# Design review: a minibinder against ubiquitin-related modifier 1 homolog

The target was the ubiquitin-related modifier 1 homolog from Strongyloidea, or possibly one domain of it. The site was a hydrophobic patch of strands, bordered by loops and a short helical stretch.

Target sequence: MAGVHLNLEFSGGCEFLVGNQKEHKVTVPCDGDSVTVFELIRYVKEVMLKDCNRSDLLVEGGTVRPGVLVLVNECDWELLGCVRFTSHTTIFICNMYYKNHR

Starting design, a 91-residue minibinder: EKYKILPAEDARFLADFVKENFAGFSKEKQIKIFATAVRHFFKYELGLFVAQEKFTKFLTDNWEEIEKGVEENKLQILASENGNVTYRLAQ

A model of the two together, with the target as the first chain:
Amino acid sequence: MAGVHLNLEFSGGCEFLVGNQKEHKVTVPCDGDSVTVFELIRYVKEVMLKDCNRSDLLVEGGTVRPGVLVLVNECDWELLGCVRFTSHTTIFICNMYYKNHR
Amino acid sequence: EKYKILPAEDARFLADFVKENFAGFSKEKQIKIFATAVRHFFKYELGLFVAQEKFTKFLTDNWEEIEKGVEENKLQILASENGNVTYRLAQ
Repeated sequence: MAGVHLNLEFSGGCEFLVGNQKEHKVTVPCDGDSVTVFELIRYVKEVMLKDCNRSDLLVEGGTVRPGVLVLVNECDWELLGCVRFTSHTTIFICNMYYKNHR
Repeated sequence: EKYKILPAEDARFLADFVKENFAGFSKEKQIKIFATAVRHFFKYELGLFVAQEKFTKFLTDNWEEIEKGVEENKLQILASENGNVTYRLAQ
């Protein structure tokens, strides 16, 4: 199967957008053996959330919305240049708060 | 030069978020995640970038007092555009 096999764990409430299931094993299509954070976020929006009319609760402007934490291998998601994910990487996508957190 | 402030109630909220969602992680990893959460707050709510490594070291070096201050709802974290980071315990 062509693509990168990732383990995604959704939490903090955003799992409701992906069928109320926290753990998702996905194959992100690509010709190589790795994908970028941006390719992953695009896959989440266009494939996992395609039937959801509230993707704005997770994705904004081609990346995660402010207030969403993305952890990769239990470390900060912050990119160190051209960070790419290979198969069997686990990525945590966790909602911390919404813009209107009263 | 001005400091931007993470208020005590927001520090408590972010600490509770980490405890609730990452309780199974080691304390060291939870501190790293808390650093990330605070940096997101500074970036997106206050428009200030704080370097991850410096901030994580700051938290680790002062963790006992920071944790107590968070639990007592008194911790404020201050950061400046020059990259200076400190904390204080408010009343």

Target Leu69, Leu71, Phe92 and Cys94 formed the patch. Beside it lay the target's acidic rim of Glu74, Asp76 and Glu78, and a loop carrying Met96 and Tyr97. The binder met this surface with its first two helices and the loop between them.

All structures and effects on binding were computed, not measured. Each mutant was built on the best design so far and compared with it.

## 1. T36Y, H40W, E45W and Q52Y

Upon the changes T36Y, H40W, E45W and Q52Y, the complex was predicted to form less readily. In the binder's second helix, Thr36 had rested on target Asp76, His40 had met target Leu69 and Met96, and Glu45 had grazed target Tyr97. Binder Gln52 had no regular partner. The mutant could not be placed reliably. Four large aromatics may have crowded the interface, but none could be blamed individually.

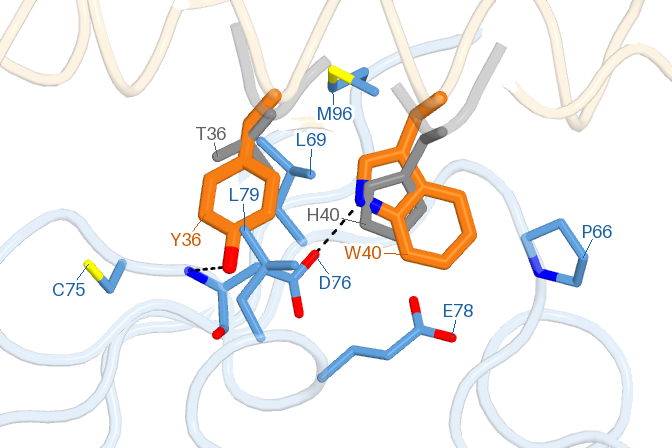
Binder changes H40W and T36Y near target Leu69, Asp76 and Met96, with old side chains in gray, new ones in orange and target residues in blue. The close-ups each come from a single predicted structure, whose polar contacts are dashed; the discussion ignores those that don't recur across predictions.

## 2. H40L

H40L likely disfavored complex formation, according to the model. Where the histidine had packed against target Leu69 and Met96, leucine only brushed target Leu69, Asp76 and Tyr98. New contacts from binder Phe41 and Glu45 to target Tyr98 apparently did not make up for the looser fit.

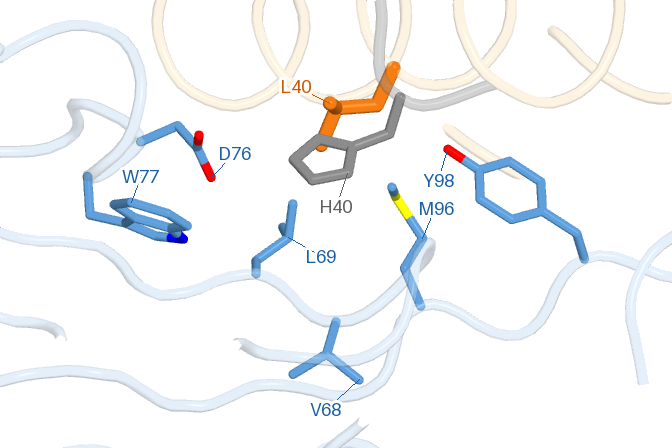
Binder change H40L beside target Leu69, Asp76, Met96 and Tyr98.

## 3. F22Q

It would seem that F22Q left predicted affinity much lower. Phe22, in the binder's connecting loop, had lain against target Leu71 and Cys94, and with glutamine no dependable binding arrangement emerged. A polar amide was probably a poor substitute for a ring covering hydrophobic strands.

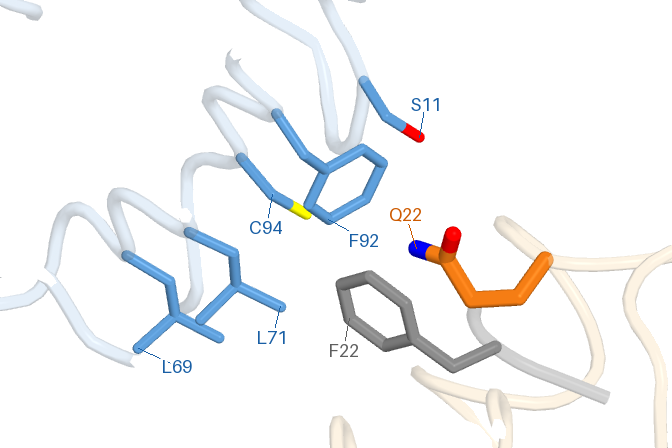
Binder change F22Q facing target Leu71, Phe92 and Cys94.

## 4. F17I, I33M, A37F and E45V

Carrying F17I, I33M, A37F and E45V, the modelled complex appeared less stable than that of the starting design. Of target Leu69, Cys94 and Met96, binder position 17 kept only Cys94, while the new binder Phe37 covered target Leu69, Phe92 and Met96. Binder Met33 scarcely reached target Leu71, and binder Val45 met target Tyr97. The binder shifted, parting its Phe13 from target Tyr97 and its Phe22 from target Leu71. The redistributed bulk may have unseated it.

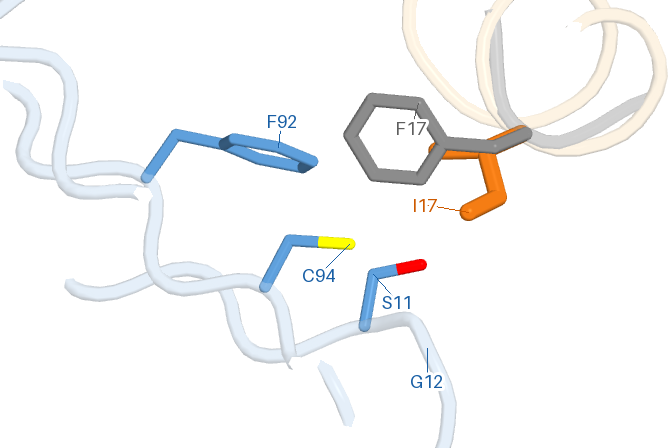
Binder change F17I near target Ser11, Phe92 and Cys94, with the old binder laid onto the new pose.

## 5. F25Y

When introduced into the binder's loop, F25Y impaired predicted binding. Tyrosine touched target Glu74 and Phe92 just as phenylalanine had, but binder Phe22 lost target Cys94. The added hydroxyl may have disturbed how the loop sat.

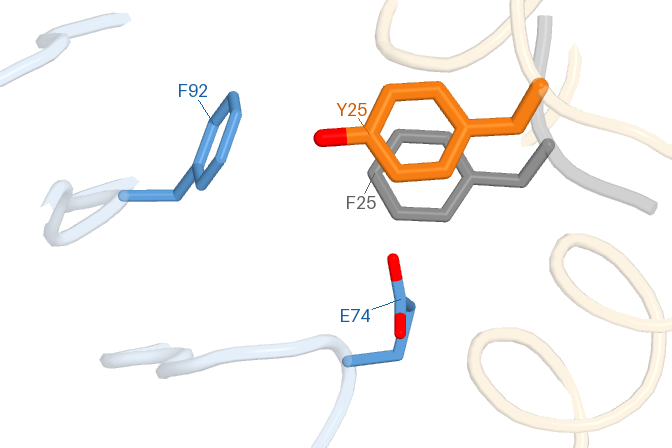
Binder change F25Y beside target Glu74 and Phe92.

## 6. Y3E, F17A, V38L and T56V

Upon the changes Y3E, F17A, V38L and T56V, the complex was predicted to form far more readily, and all four were carried forward. Only position 17, in the binder's first helix, contacted the target consistently. Phenylalanine there had spanned target Leu69, Cys94 and Met96, whereas alanine touched Met96 alone. Binder Leu14 and Phe41 gained contact with target Tyr97, although binder His40 lost target Met96.

Removing the ring plausibly let both helices settle around the target loop. The other three changes could have helped through the binder's fold, however, and none of the four was tested alone.

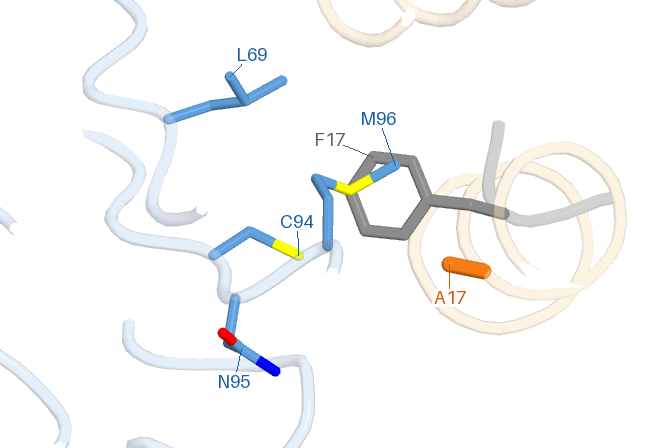
Binder change F17A near target Leu69, Cys94 and Met96.

## 7. L14H, F22A, A37L and E45I

Together, L14H, F22A, A37L and E45I likely disfavored complex formation, by a large computed margin. Binder Leu14, Ala37 and Glu45 had held the target's Met96–Tyr97 segment, and binder Phe22 had covered target Leu71, Phe92 and Cys94. The mutant had no trustworthy placement. This echoed F22Q, though the other changes may also have contributed.

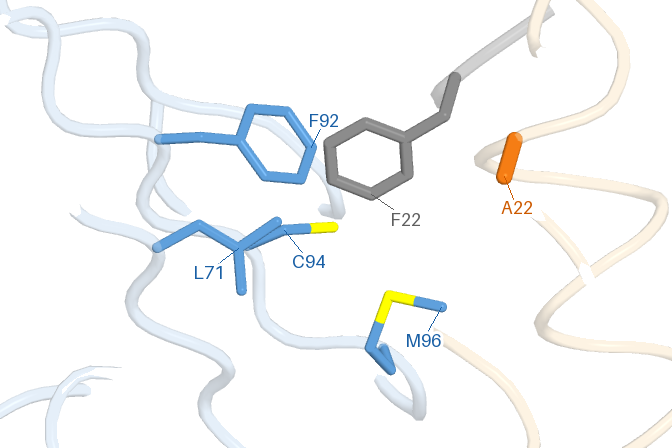
Binder change F22A facing target Leu71, Phe92 and Cys94.

## 8. F13H

F13H seemed to leave predicted affinity higher, and it was kept. Phenylalanine in the binder's first helix had leaned on target Met96 and Tyr97. Histidine preserved the Tyr97 contact and formed a hydrogen bond to the backbone of target Met96. A ring with polar nitrogens probably suited a loop that offered both an aromatic side chain and an accessible backbone.

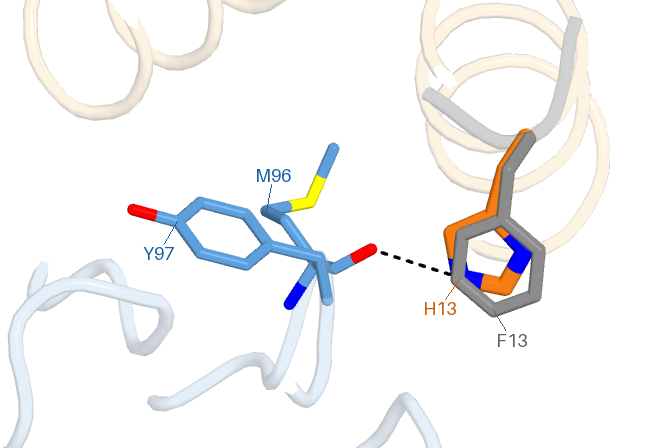
Binder change F13H beside target Met96 and Tyr97.

## 9. H40K

Carrying H40K, the modelled complex appeared about as stable as that of the best design so far, so binder His40 stayed. By now the histidine touched target Leu69 and hydrogen-bonded to target Asp76 and the Pro66 backbone. Lysine lay along target Pro66 and Leu69 and formed salt bridges with target Asp76 and Glu78. Those gains may have been offset, since binder Lys43 lost its own bridge to target Glu78 and binder Ala37 lost target Met96.

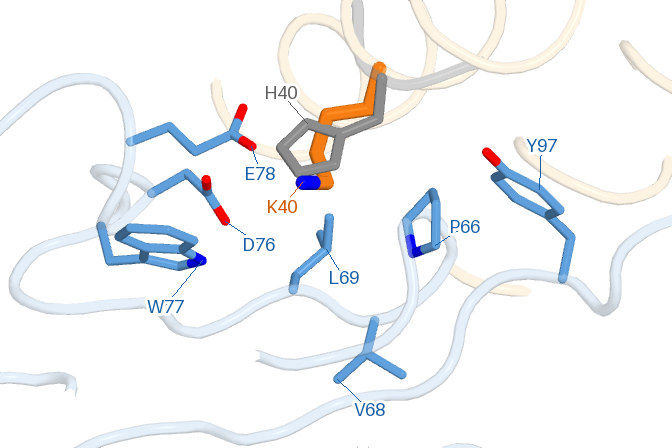
Binder change H40K among target Pro66, Leu69, Asp76 and Glu78.

## 10. D10K, K32R, H40I and E45F

When introduced together, D10K, K32R, H40I and E45F greatly impaired predicted binding. Binder Lys10 skimmed target Tyr97, and binder Arg32 reached target Glu74. Binder Ile40 and Phe45 still touched the target, but the side-chain hydrogen bonds to target Pro66, Asp76 and Tyr97 were gone. Their loss was a plausible cost, though this mutant could not separate it from the other changes.

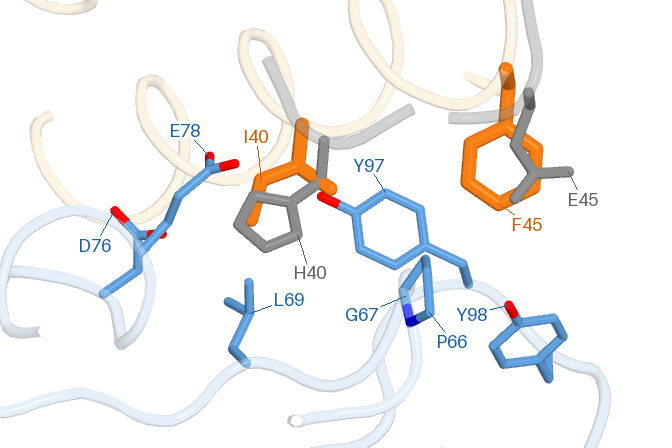
Binder changes H40I and E45F near target Pro66, Asp76 and Tyr97.

## 11. D10K

Upon D10K alone, the complex was predicted to form far less readily, so this change could have accounted for much of the previous result. Binder Asp10 had no consistent target contact, and lysine hardly reached target Tyr97, so direct contacts explained little. Elsewhere, binder His13 gained a hydrogen bond to the target Tyr97 backbone, while binder His40 and Glu45 lost theirs to target Pro66 and Tyr97. Reversing the charge may have unsettled the binder's helices or repelled target Lys99.

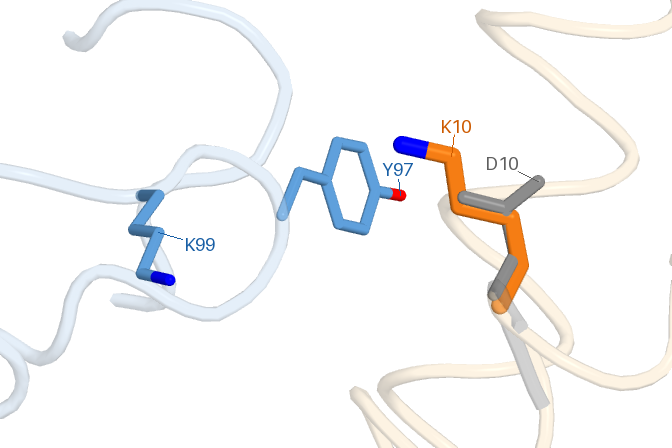
Binder change D10K with target Tyr97 and Lys99.

## 12. T36H

T36H likely favored complex formation, by the model's estimate, and it was carried forward. Threonine in the binder's second helix had touched target Leu69 and Asp76. Histidine kept both, added target Cys75, and hydrogen-bonded to the backbone of target Glu74 and Asp76. As at binder position 13, the gain probably came from a ring that could both pack and bond to a loop's backbone.

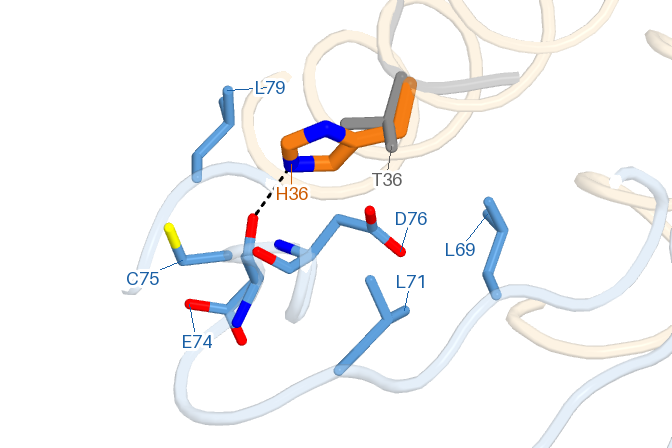
Binder change T36H beside target Leu69, Glu74, Cys75 and Asp76.

## 13. E45L

It would seem that E45L left predicted affinity much lower. Leucine still lay against target Tyr97 but could not reproduce the glutamate's hydrogen bond to it. Binder His40 and Phe41 made new contacts with that tyrosine, while binder His13 lost it, binder Ala37 lost target Met96, and binder His40 lost its bond to target Pro66. The glutamate may have held the tyrosine in a position that suited the surrounding contacts.

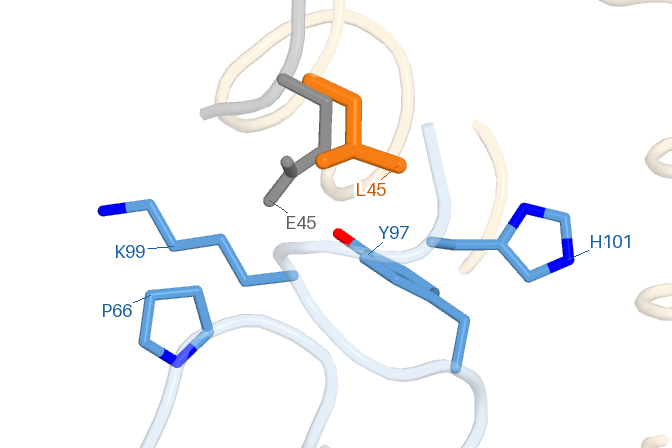
Binder change E45L near target Pro66, Tyr97 and Lys99.

## 14. H36I

Carrying H36I, the modelled complex appeared less stable than that of the best design so far. Like the original threonine, isoleucine touched target Leu69 and Asp76 without bonding to the backbone. Binder Phe25 also lost target Glu74, and binder His40 stopped packing against target Asp76. This supported the inference that position 36 benefited from more than packing.

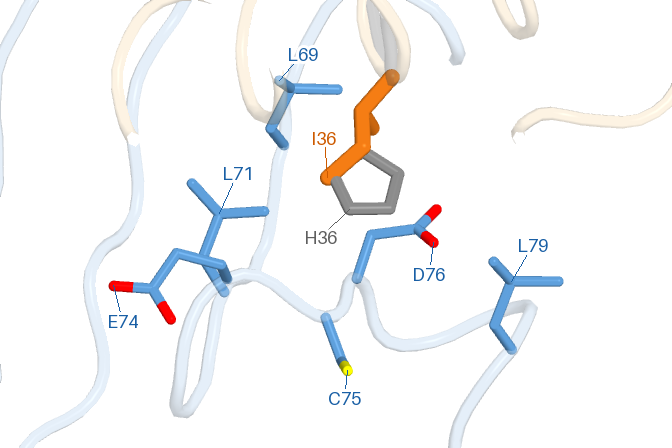
Binder change H36I beside target Leu69, Glu74 and Asp76.

## 15. H13Q, F25K, H36I and F41Y

When introduced into this binder, H13Q, F25K, H36I and F41Y impaired predicted binding. Binder Gln13 and Tyr41 both stayed against target Tyr97, with the glutamine bonding to the backbone of target Tyr98 instead of Met96. Binder Lys25 formed a salt bridge with target Glu74, but neither it nor binder Phe22 covered target Phe92. Binder Ile36 again lacked the backbone bonds and had been unfavorable alone, leaving the other changes' effects uncertain.

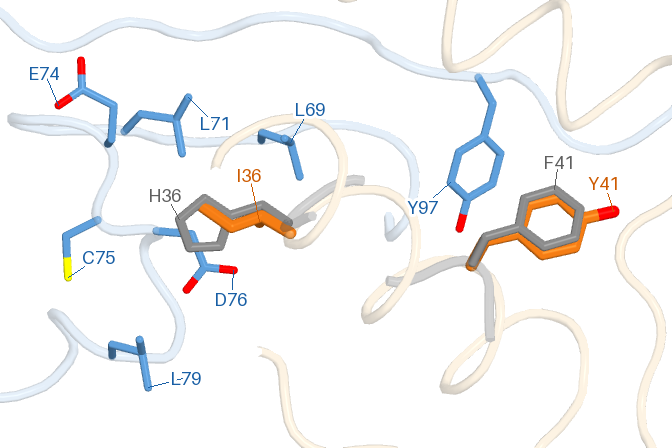
Binder changes H36I and F41Y with target Leu69, Asp76 and Tyr97.

## 16. Y44M

Upon Y44M, the complex was predicted to form less readily. Tyrosine in the binder's second helix had lain against target Pro66 and Glu78 and hydrogen-bonded to the latter. Methionine kept only the proline contact, suggesting that the tyrosine's link to the acidic rim mattered.

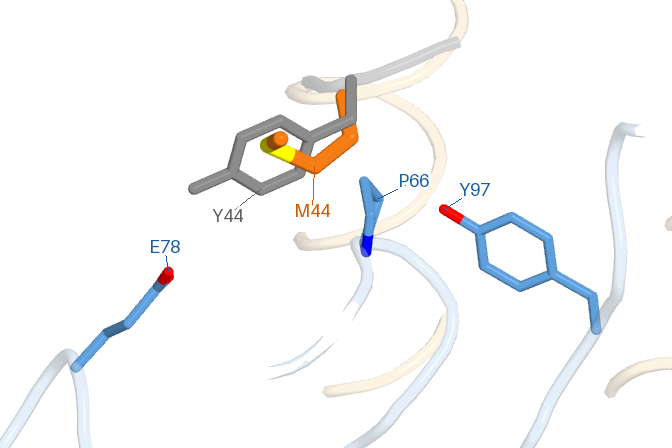
Binder change Y44M near target Pro66 and Glu78.

## 17. H13Q, K29S, H36I and L46F

H13Q, K29S, H36I and L46F together likely disfavored complex formation, and the predicted loss was large. Binder Gln13 and Ile36 lacked the histidines' bonds to the target backbone. Binder Ser29 replaced a salt bridge to target Glu74 with a hydrogen bond, and binder position 46 still had no regular partner. Binder His40 and Glu45 also lost their bonds to target Pro66 and Tyr97. These polar losses probably added up.

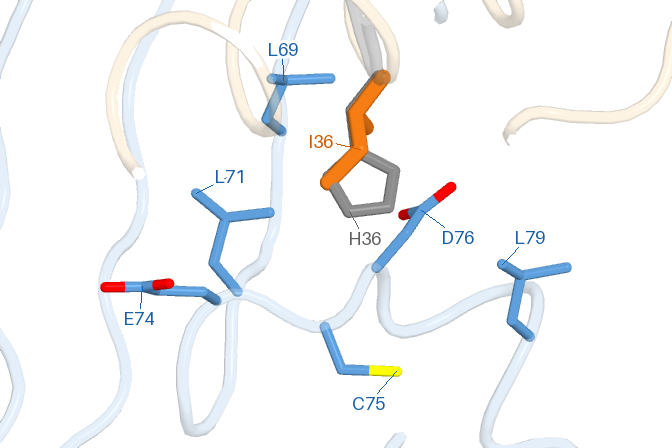
Binder change H36I near target Leu69, Leu71 and Asp76.

## The final design

The best design overall was mutant 12, which carried Y3E, F13H, F17A, T36H, V38L and T56V. It was predicted to bind far better than the starting design, and its interface was modelled with confidence.

Final sequence: EKEKILPAEDARHLADAVKENFAGFSKEKQIKIFAHALRHFFKYELGLFVAQEKFVKFLTDNWEEIEKGVEENKLQILASENGNVTYRLAQ

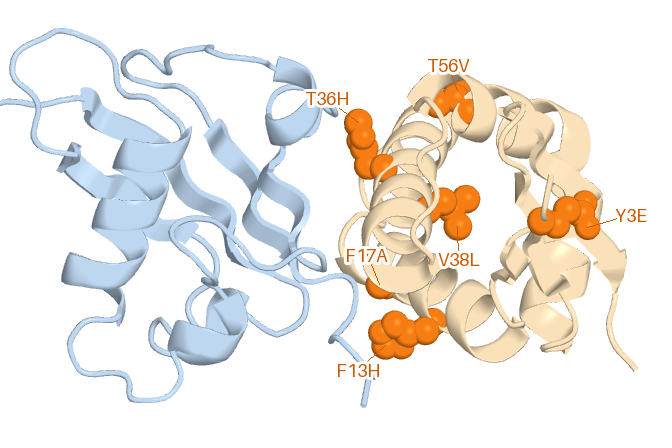
The whole final complex, with the target in pale blue, the binder in pale orange and side chains that differ from the start as orange spheres.

## What this target wants from a binder

Over the target's hydrophobic strands, the predictions favored phenylalanine at binder positions 22 and 25. Around target Met96 and Tyr97, they favored histidine at binder position 13 and a hydrogen-bonding glutamate at 45, with binder Leu14, Ala17, Ala37 and Phe41 supplying the packing. The case for small side chains at 17 and 37 rested only on combined changes.

Along the acidic rim, the predictions favored side chains that both packed and made polar bonds: histidine at binder position 36, histidine or lysine at 40, and tyrosine at 44. Binder Lys29, Arg39 and Lys43 supplied salt bridges, though none was tested alone.

The predictions argued against making the binder's loop phenylalanines more polar, and against replacing its hydrogen-bonding residues at 36, 40, 44 or 45 with purely hydrophobic ones. They also disfavored lysine in place of binder Asp10, even though that aspartate had no steady partner on the target.